Student: This site features the target's very first residue, a methionine that pairs backbone to backbone with an antibody loop. The target is a Fido domain-containing protein from Desulfurobacterium indicum: MVKLALHVHKKSIKNFGGRDGIRNKGLLISSIYTPCQTFGDFEPYSNDLEKISKILELIIKNHPFFDGNKRTAYLLTRILLRYIGFDIEATEDEKFNFLIKIAKNEITFSEIKNWIEKHIIRV

The starting antibody Fv is: VH: QVQLVQSGAEVKKPGSSVKVSCKASGGNSRLPIVSWVRQAPGQGLEWMGGINLILGTLNYAQKFQGRVTITADESTSTAYMELSSLRSEDTAVYYCARENLVIDSPAFWGQGTLVTVSS VL: DIVMTQSPDSLAVSLGERATINCKSSQSILEPKVQIDFLAWYQQKPGQPPKLLIYWASRRLSGVPDRFSGSGSGTDFTLTISSLQAEDVAVYYCQQDLEGVLTFGQGTKVEIK

Predicted complex (target, then binder):
């Protein structure tokens, strides 16, 4: 998970710019590791959707990278969803508004989880 | 919990090739990151190579470069390792291992496949 | 490839006593961005596949007894069994995965004295 998050962040900075690097490594590890010690190992995947939702929330709110926290969190979310057979189907406006609400603390965890559940498709 | 089931034991002649399969079941529908590790009788563990389908990377240990081919079929959740130009010293148990995505370490191991190379 | 060297090659320890296994890498395996050593310890019993015990040098996998502990950083690592039990008789391997090319130590056989 940590190696995947680092890889996704590096690609996000390469493709969209911003300051590379980790602002707080402890917050990065806690945002990813604390929600789960396993992922995608057991069916049904309802617990994994909750873990993904928590990782998305924590990376955006804890801001462990200098830049690209929203982009990294969202890309990581999509990769983890694909790992369990899903992807997100949403317009760019829906995506942008969703991520901004998380960053502004205008959406609860339950609402984040519900948004993801309503926008996933099987792939 | 994910389980890895490998193909059965094989007896091969020197100079031939062997292809061992490793099927993931009981977990998600993806074949994520797989390593191949062998162990000769009475010897230690030796990593041969691995495939990472998430990052799209394929790595081989220098010792096996040119003789080993690792592939995966995502539609069947099966990874394969093929070792060519077999010699008697290739007699070993061959393991597949799946990385635990959270901790980035091989955590789920197949039962092993004995490959015996004899004339 | 990064060479992992274990010491000793074999170890005999009385029941209930401490067993200590050392592992040294040919170069640092500390990932500098997150300050994690991607070092794992495995236990292998005869006729069985290896079993993961320790990851990130010092973290126990869920279900691994507390008597197993890992320590060290950079190039020098240690697995400690604080009170050896009969079921701990096995071969132990260290393994690094810094950059996607994995290497194992040669193994350390632990026996009851």
């Amino acid at each position: 998970m940590v190696k995947l998050a680092l890889h996704v962040h590096k690609k996000s900075i390469k493709n969209f710019g911003g300051r590379d690097g980790i602002r707080n490594k402890g917050l990065l590890i806690s945002s990813i590791y604390t929600p789960c010690q396993t992922f995608g190992d057991f069916e049904p995947y309802s617990n994994d959707l909750e873990k993904i939702s928590k990782i998305l929330e924590l990376i955006i709110k804890n801001h462990p990278f200098f830049d690209g926290n929203k982009r990294t969190a969202y890309l990581l979310t999509r990769i983890l969803l694909r790992y369990i057979g899903f992807d997100i189907e949403a317009t760019e406006d829906e995506k942008f508004n969703f991520l901004i609400k998380i960053a502004k603390n205008e959406i609860t965890f339950s609402e984040i989880k519900n948004w993801i559940e309503k926008h996933i498709i099987r792939v | 919990q994910v389980q890895l089931v490998q193909s059965g034991a094989e007896v091969k002649k020197p100079g031939s090739s062997v292809k061992v399969s490793c099927k993931a079941s009981g977990g998600n529908s993806r074949l994520p990151i797989v390593s191949w590790v062998r162990q000769a009788p009475g010897q230690g563990l030796e990593w041969m190579g691995g495939i990472n389908l998430i990052l799209g990377t394929l790595n081989y240990a220098q010792k096996f470069q040119g003789r080993v081919t690792i592939t995966a079929d995502e539609s069947t959740s099966t990874a394969y390792m093929e070792l060519s130009s077999l010699r008697s010293e290739d007699t070993a148990v061959y393991y597949c291992a799946r990385e635990n995505l959270v901790i980035d370490s091989p955590a789920f191991w197949g039962q092993g496949t004995l490959v015996t190379v004899s004339s | 490839d990064i060479v992992m060297t274990q010491s000793p090659d074999s170890l005999a320890v009385s029941l209930g006593e401490r067993a200590t296994i050392n592992c040294k890498s040919s170069q640092s395996i500390l990932e500098p961005k997150v300050q994690i050593d991607f070092l794992a310890w495995y236990q292998q019993k005869p006729g069985q596949p290896p079993k993961l015990l320790i990851y990130w040098a010092s973290r126990r996998l869920s279900g691994v007894p507390d008597r197993f502990s890992g320590s060290g950083s950079g190039t020098d690592f240690t697995l400690t069994i604080s009170s050896l039990q009969a079921e701990d008789v096995a071969v132990y391997y260290c393994q690094q995965d810094l950059e996607g090319v994995l290497t194992f130590g040669q193994g350390t056989k632990v026996e009851i004295k």

Tutor: All structures and binding effects here are computed, and only experiments could confirm them. H: and L: mark the antibody's heavy and light chains, each numbered sequentially; unprefixed residues are the target's.

Student: What does L:Ile36Tyr do in CDR-L1?

Tutor: Predicted affinity falls, so the start remains the running best. Both side chains rest against Ile29, and the contacts don't explain the loss.

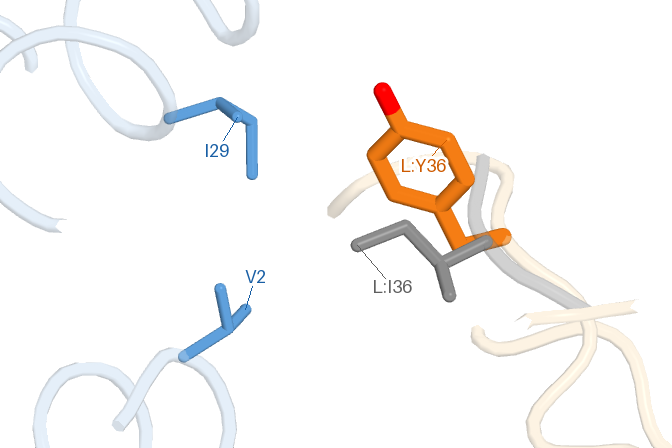
L:Ile36Tyr near Val2 and Ile29, with the old side chain gray, the new one orange and target residues blue. Each close-up shows one of several predicted models, with close polar atoms joined by dashes; only those that persist from model to model count as bonds in the text.

Student: And H:Arg30Asn/L:Phe38Met?

Tutor: It comes out behind in the prediction. In CDR-H1, arginine hydrogen-bonds to the backbones of Arg82 and Val123; the shorter asparagine bonds to Tyr83's instead. L:Met38 keeps the contact with Lys3. Lost reach may matter, but either mutation could be responsible.

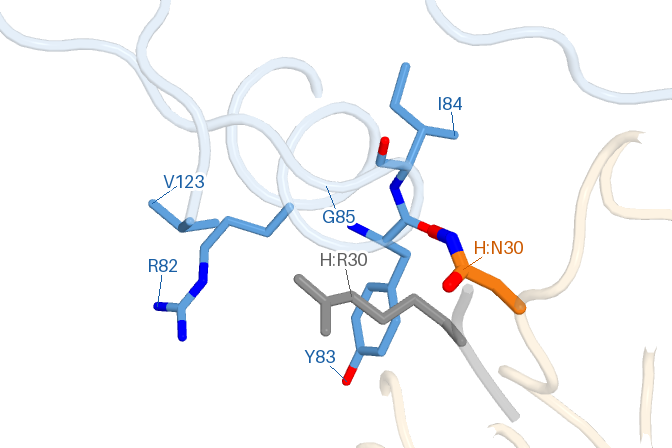
H:Arg30Asn with Arg82, Tyr83 and Val123.

Student: What about H:Pro32Gly/H:Leu55Ile?

Tutor: Predicted affinity rises, making this the running best. Glycine gives up most of proline's contact with Tyr83, while isoleucine in CDR-H2 stays against His7. L:Val34 gains Ile29, and L:Phe38 replaces L:Trp56 against Val2. A more flexible CDR-H1 might help, though neither mutation is tested alone.

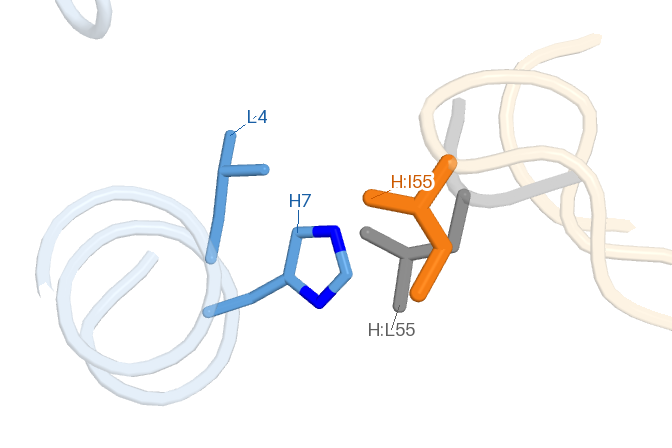
H:Leu55Ile beside Leu4 and His7.

Student: How does L:Glu31Gln/L:Ile36Tyr fare?

Tutor: It is less likely to bind, by the model, and is dropped. Glutamine, like glutamate, only grazes Leu6. Tyrosine sits more fully against Ile29, but H:Asn28 loses hydrogen bonds to Tyr45 and Tyr83, which may outweigh that.

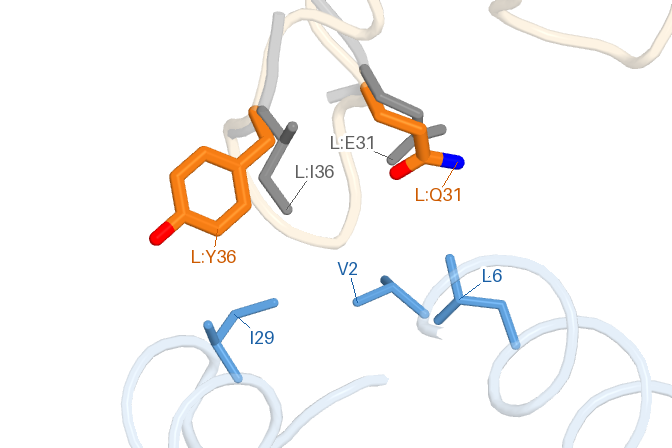
L:Glu31Gln/L:Ile36Tyr with Val2, Leu6 and Ile29.

Student: And L:Ile36Tyr alone on this running best?

Tutor: It is expected to be a weaker binder. The ring meets Ile29, while L:Phe38 loses Val2. Closer contact with Ile29 is apparently not enough.

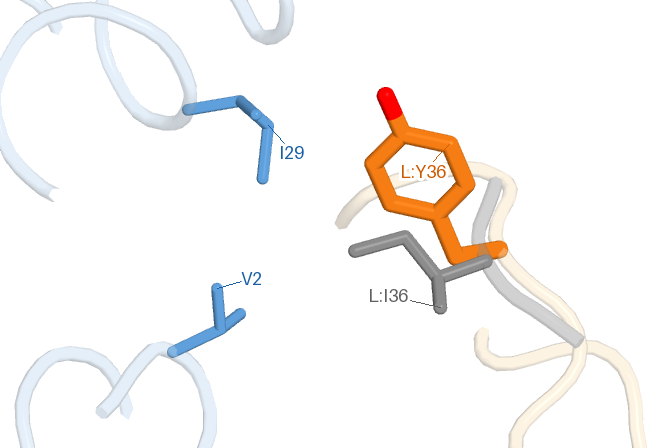
L:Ile36Tyr beside Val2 and Ile29.

Student: What happens with H:Arg98Trp/H:Val102Tyr/H:Ile103Asp/H:Asp104Gly in CDR-H3?

Tutor: Predicted affinity falls sharply, and the variant cannot be placed reliably. In the running best, H:Arg98 forms a salt bridge with Asp41 and a hydrogen bond to Tyr83. H:Val102 and H:Asp104 bond to Met1's backbone, with the valine nestled against Tyr33 and Phe39; H:Ile103 has no stable partner. Losing the salt bridge and crowding the valine's space are plausible causes.

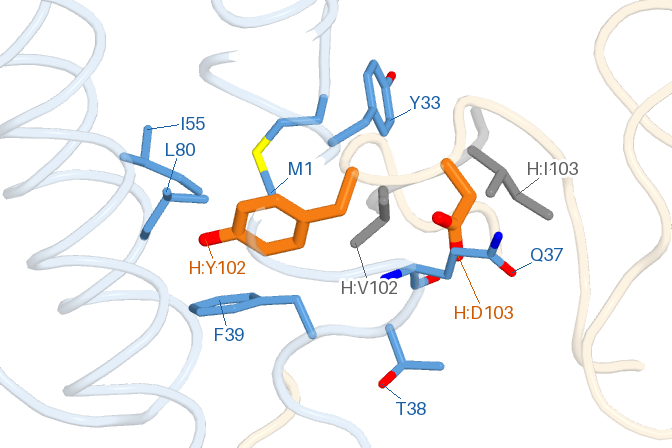
H:Val102Tyr/H:Ile103Asp laid onto the earlier design's pose, near Met1, Tyr33 and Phe39.

Student: And H:Asn100Gln/H:Asp104Gln/H:Phe108Lys/L:Asp97Arg?

Tutor: This is far less likely to bind, by the model, which finds no trustworthy arrangement. Beforehand, H:Phe108 lies against Asp41 and H:Asn100 brushes it, while both aspartates meet Lys3, L:Asp97 through a salt bridge. Arginine there could repel the lysine, though the mutations aren't separated.

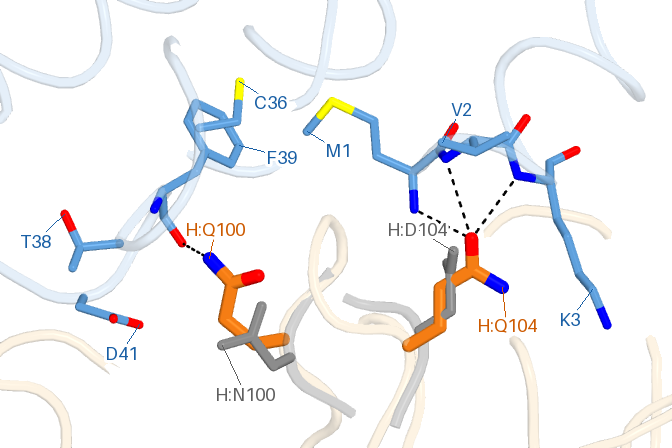
H:Asn100Gln/H:Asp104Gln with Met1, Lys3 and Asp41.

Student: What of H:Gly27Leu/H:Arg30Pro/H:Gly32Lys/L:Val34Met?

Tutor: The prediction puts it behind. Methionine extends valine's contacts to Ile22, Lys25 and Leu28, and lysine reaches Tyr83. However, leucine finds no lasting partner, proline loses the bond to Val123, and H:Asn28 loses hydrogen bonds too. Disturbing CDR-H1 may cost more than the added packing returns.

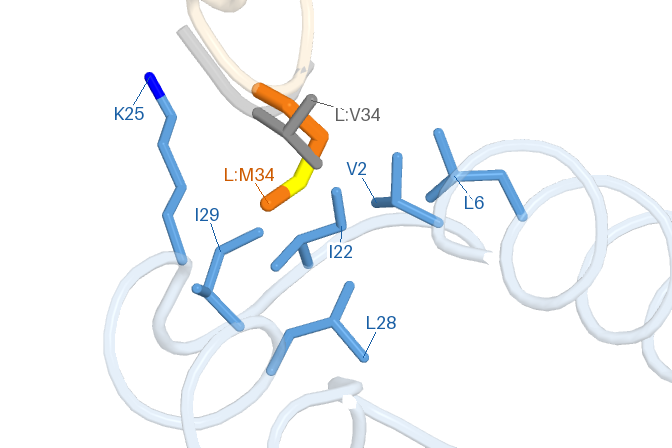
L:Val34Met among Val2, Leu6, Ile22, Lys25, Leu28 and Ile29.

Student: How about H:Gly32Pro/H:Ile55Leu/H:Pro106Leu/L:Val34Thr?

Tutor: A weaker binder is expected, so the running best stands. The antibody shifts, with the restored proline and leucine against Tyr83 and His7, and H:Leu106 making no consistent contact. Threonine keeps Leu6 but trades Val2 and Ile29 for Ile22. Its hydroxyl may suit this hydrophobic patch poorly, but the reversions could also contribute.

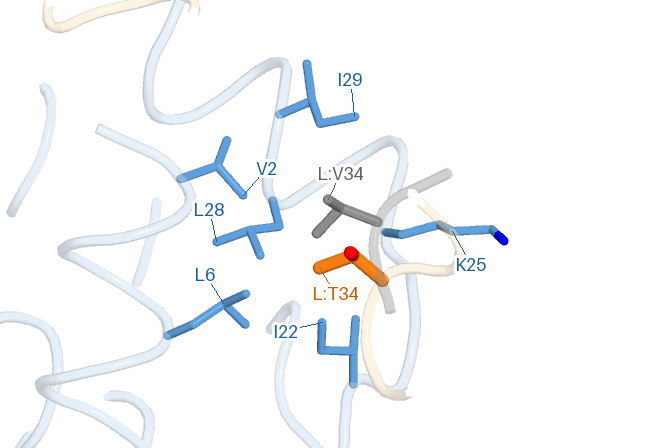
L:Val34Thr with Val2, Leu6, Ile22 and Ile29.

Student: And H:Glu99Ile/L:Glu31Gln/L:Ile36Tyr/L:Asp37Asn?

Tutor: It comes out ahead in the prediction, and all four carry forward. H:Ile99 skims Asp41 and Tyr83, where glutamate had no regular contact. L:Gln31 grazes Leu6, L:Tyr36 meets Ile29, and H:Asn28 gains hydrogen bonds to Phe42 and Glu43. Since L:Glu31Gln/L:Ile36Tyr alone falls behind, the difference lies with H:Glu99Ile, L:Asp37Asn or both, although L:Asn37 has no firm partner. Removing negative charge near Asp41 may ease repulsion.

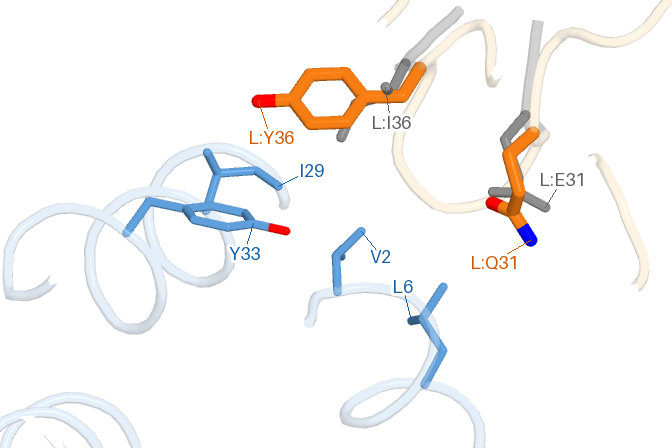
L:Glu31Gln/L:Ile36Tyr near Val2, Leu6, Ile29 and Tyr33.

Student: What does H:Arg30Ile/H:Val102Ala do?

Tutor: Predicted affinity drops steeply. The antibody moves, and isoleucine keeps Tyr83 but has no side-chain donor for Val123. Alanine loses the backbone bond with Met1 and the packing against Tyr33, Phe39 and Phe42, probably being too small for that aromatic pocket. Either loss could matter.

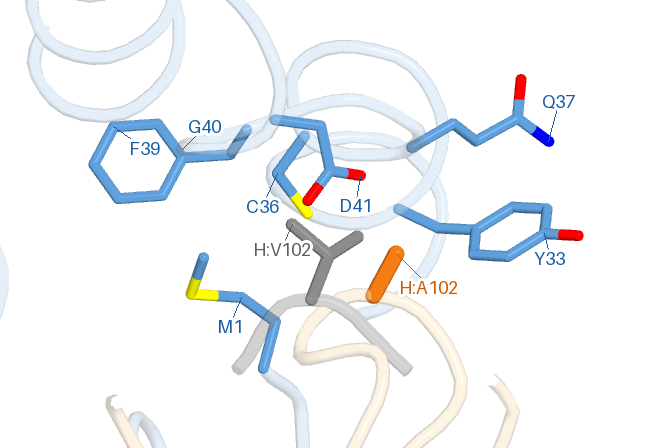
H:Val102Ala with Met1, Tyr33, Cys36 and Phe39.

Student: And H:Ile99Val?

Tutor: It is more likely to bind, by the model, and becomes the running best. Both residues only brush Asp41 and Tyr83, so the contacts offer no explanation. The smaller side chain may fit the antibody's own loop better.

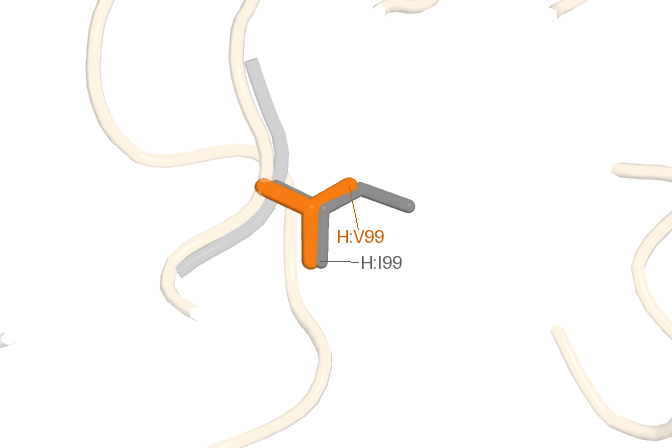
H:Ile99Val, with no target residue close enough to draw.

Student: What about H:Ile55Leu/L:Val34Asp/L:Tyr36Ile/L:Arg59Tyr?

Tutor: It lands far behind in the prediction. In a shifted pose, aspartate forms a salt bridge with Lys10 but leaves Val2 and Ile29. L:Ile36 meets Lys25 instead of Ile29, H:Leu55 adds Leu4, and L:Tyr59 grazes Ile29 rather than Phe39. Putting a charge on the hydrophobic patch is one likely cost.

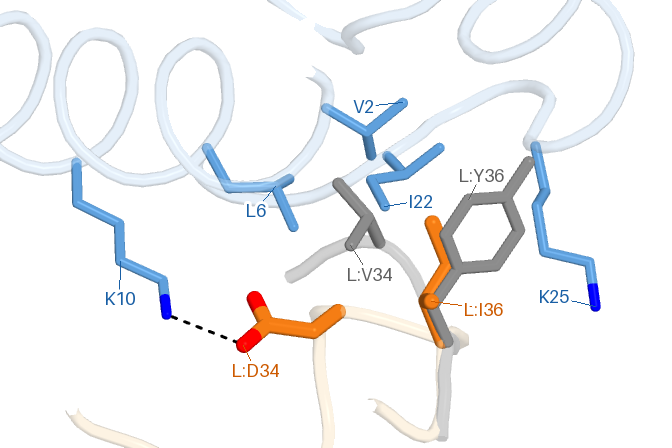
L:Val34Asp/L:Tyr36Ile near Leu6, Lys10 and Lys25, with the old binder laid onto the new pose.

Student: And H:Arg30His?

Tutor: This is expected to be a much weaker binder. Histidine touches Tyr83 and Ile84 but loses Val123's backbone, the pose changes, and H:Asn28 loses its bonds to Phe42, Glu43 and Tyr83. This lone mutation suggests that arginine's long reach anchors the loop.

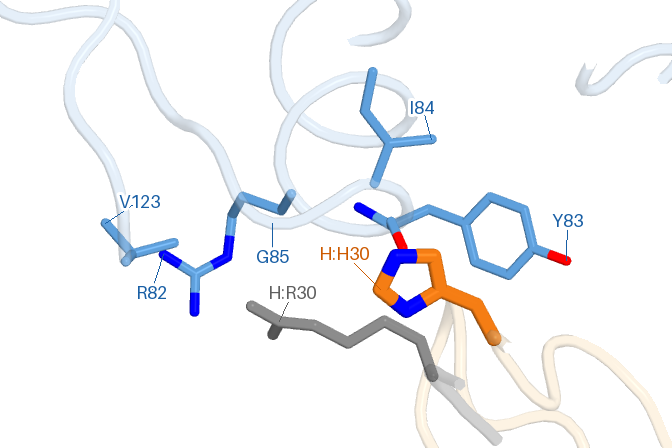
H:Arg30His with Tyr83, Ile84 and Val123.

Student: Which design is best overall?

Tutor: The one carrying H:Pro32Gly/H:Leu55Ile/H:Glu99Val/L:Glu31Gln/L:Ile36Tyr/L:Asp37Asn. Its predicted affinity is far above the start's, with a confidently modelled interface: VH: QVQLVQSGAEVKKPGSSVKVSCKASGGNSRLGIVSWVRQAPGQGLEWMGGINLIIGTLNYAQKFQGRVTITADESTSTAYMELSSLRSEDTAVYYCARVNLVIDSPAFWGQGTLVTVSS VL: DIVMTQSPDSLAVSLGERATINCKSSQSILQPKVQYNFLAWYQQKPGQPPKLLIYWASRRLSGVPDRFSGSGSGTDFTLTISSLQAEDVAVYYCQQDLEGVLTFGQGTKVEIK

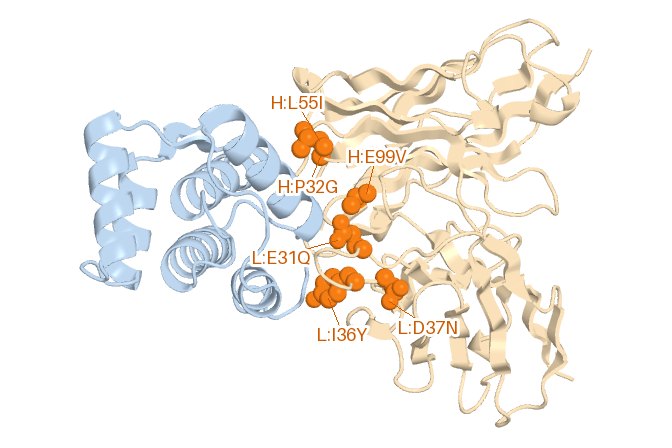
The final complex, with the target pale blue, the binder pale orange and side chains that differ from the start as orange spheres.

Student: So what does this target want from a binder?

Tutor: The predictions favor arginine at H:30, lying against Tyr83 and reaching Val123's backbone, with H:Asn28 hydrogen-bonding nearby. In CDR-H3, H:Leu101 and H:Val102 pair with Met1's backbone, the valine fitting among aromatic rings. The favored designs keep complementary charges, H:Arg98 for Asp41 and L:Asp97 for Lys3, plus a small, uncharged residue at H:99 and valine at L:34 against Val2, Leu6 and Ile29.

They disfavor replacing H:Arg30. On the less direct evidence of combined mutations, they also disfavor resizing H:Val102, breaking those salt bridges or making L:34 polar.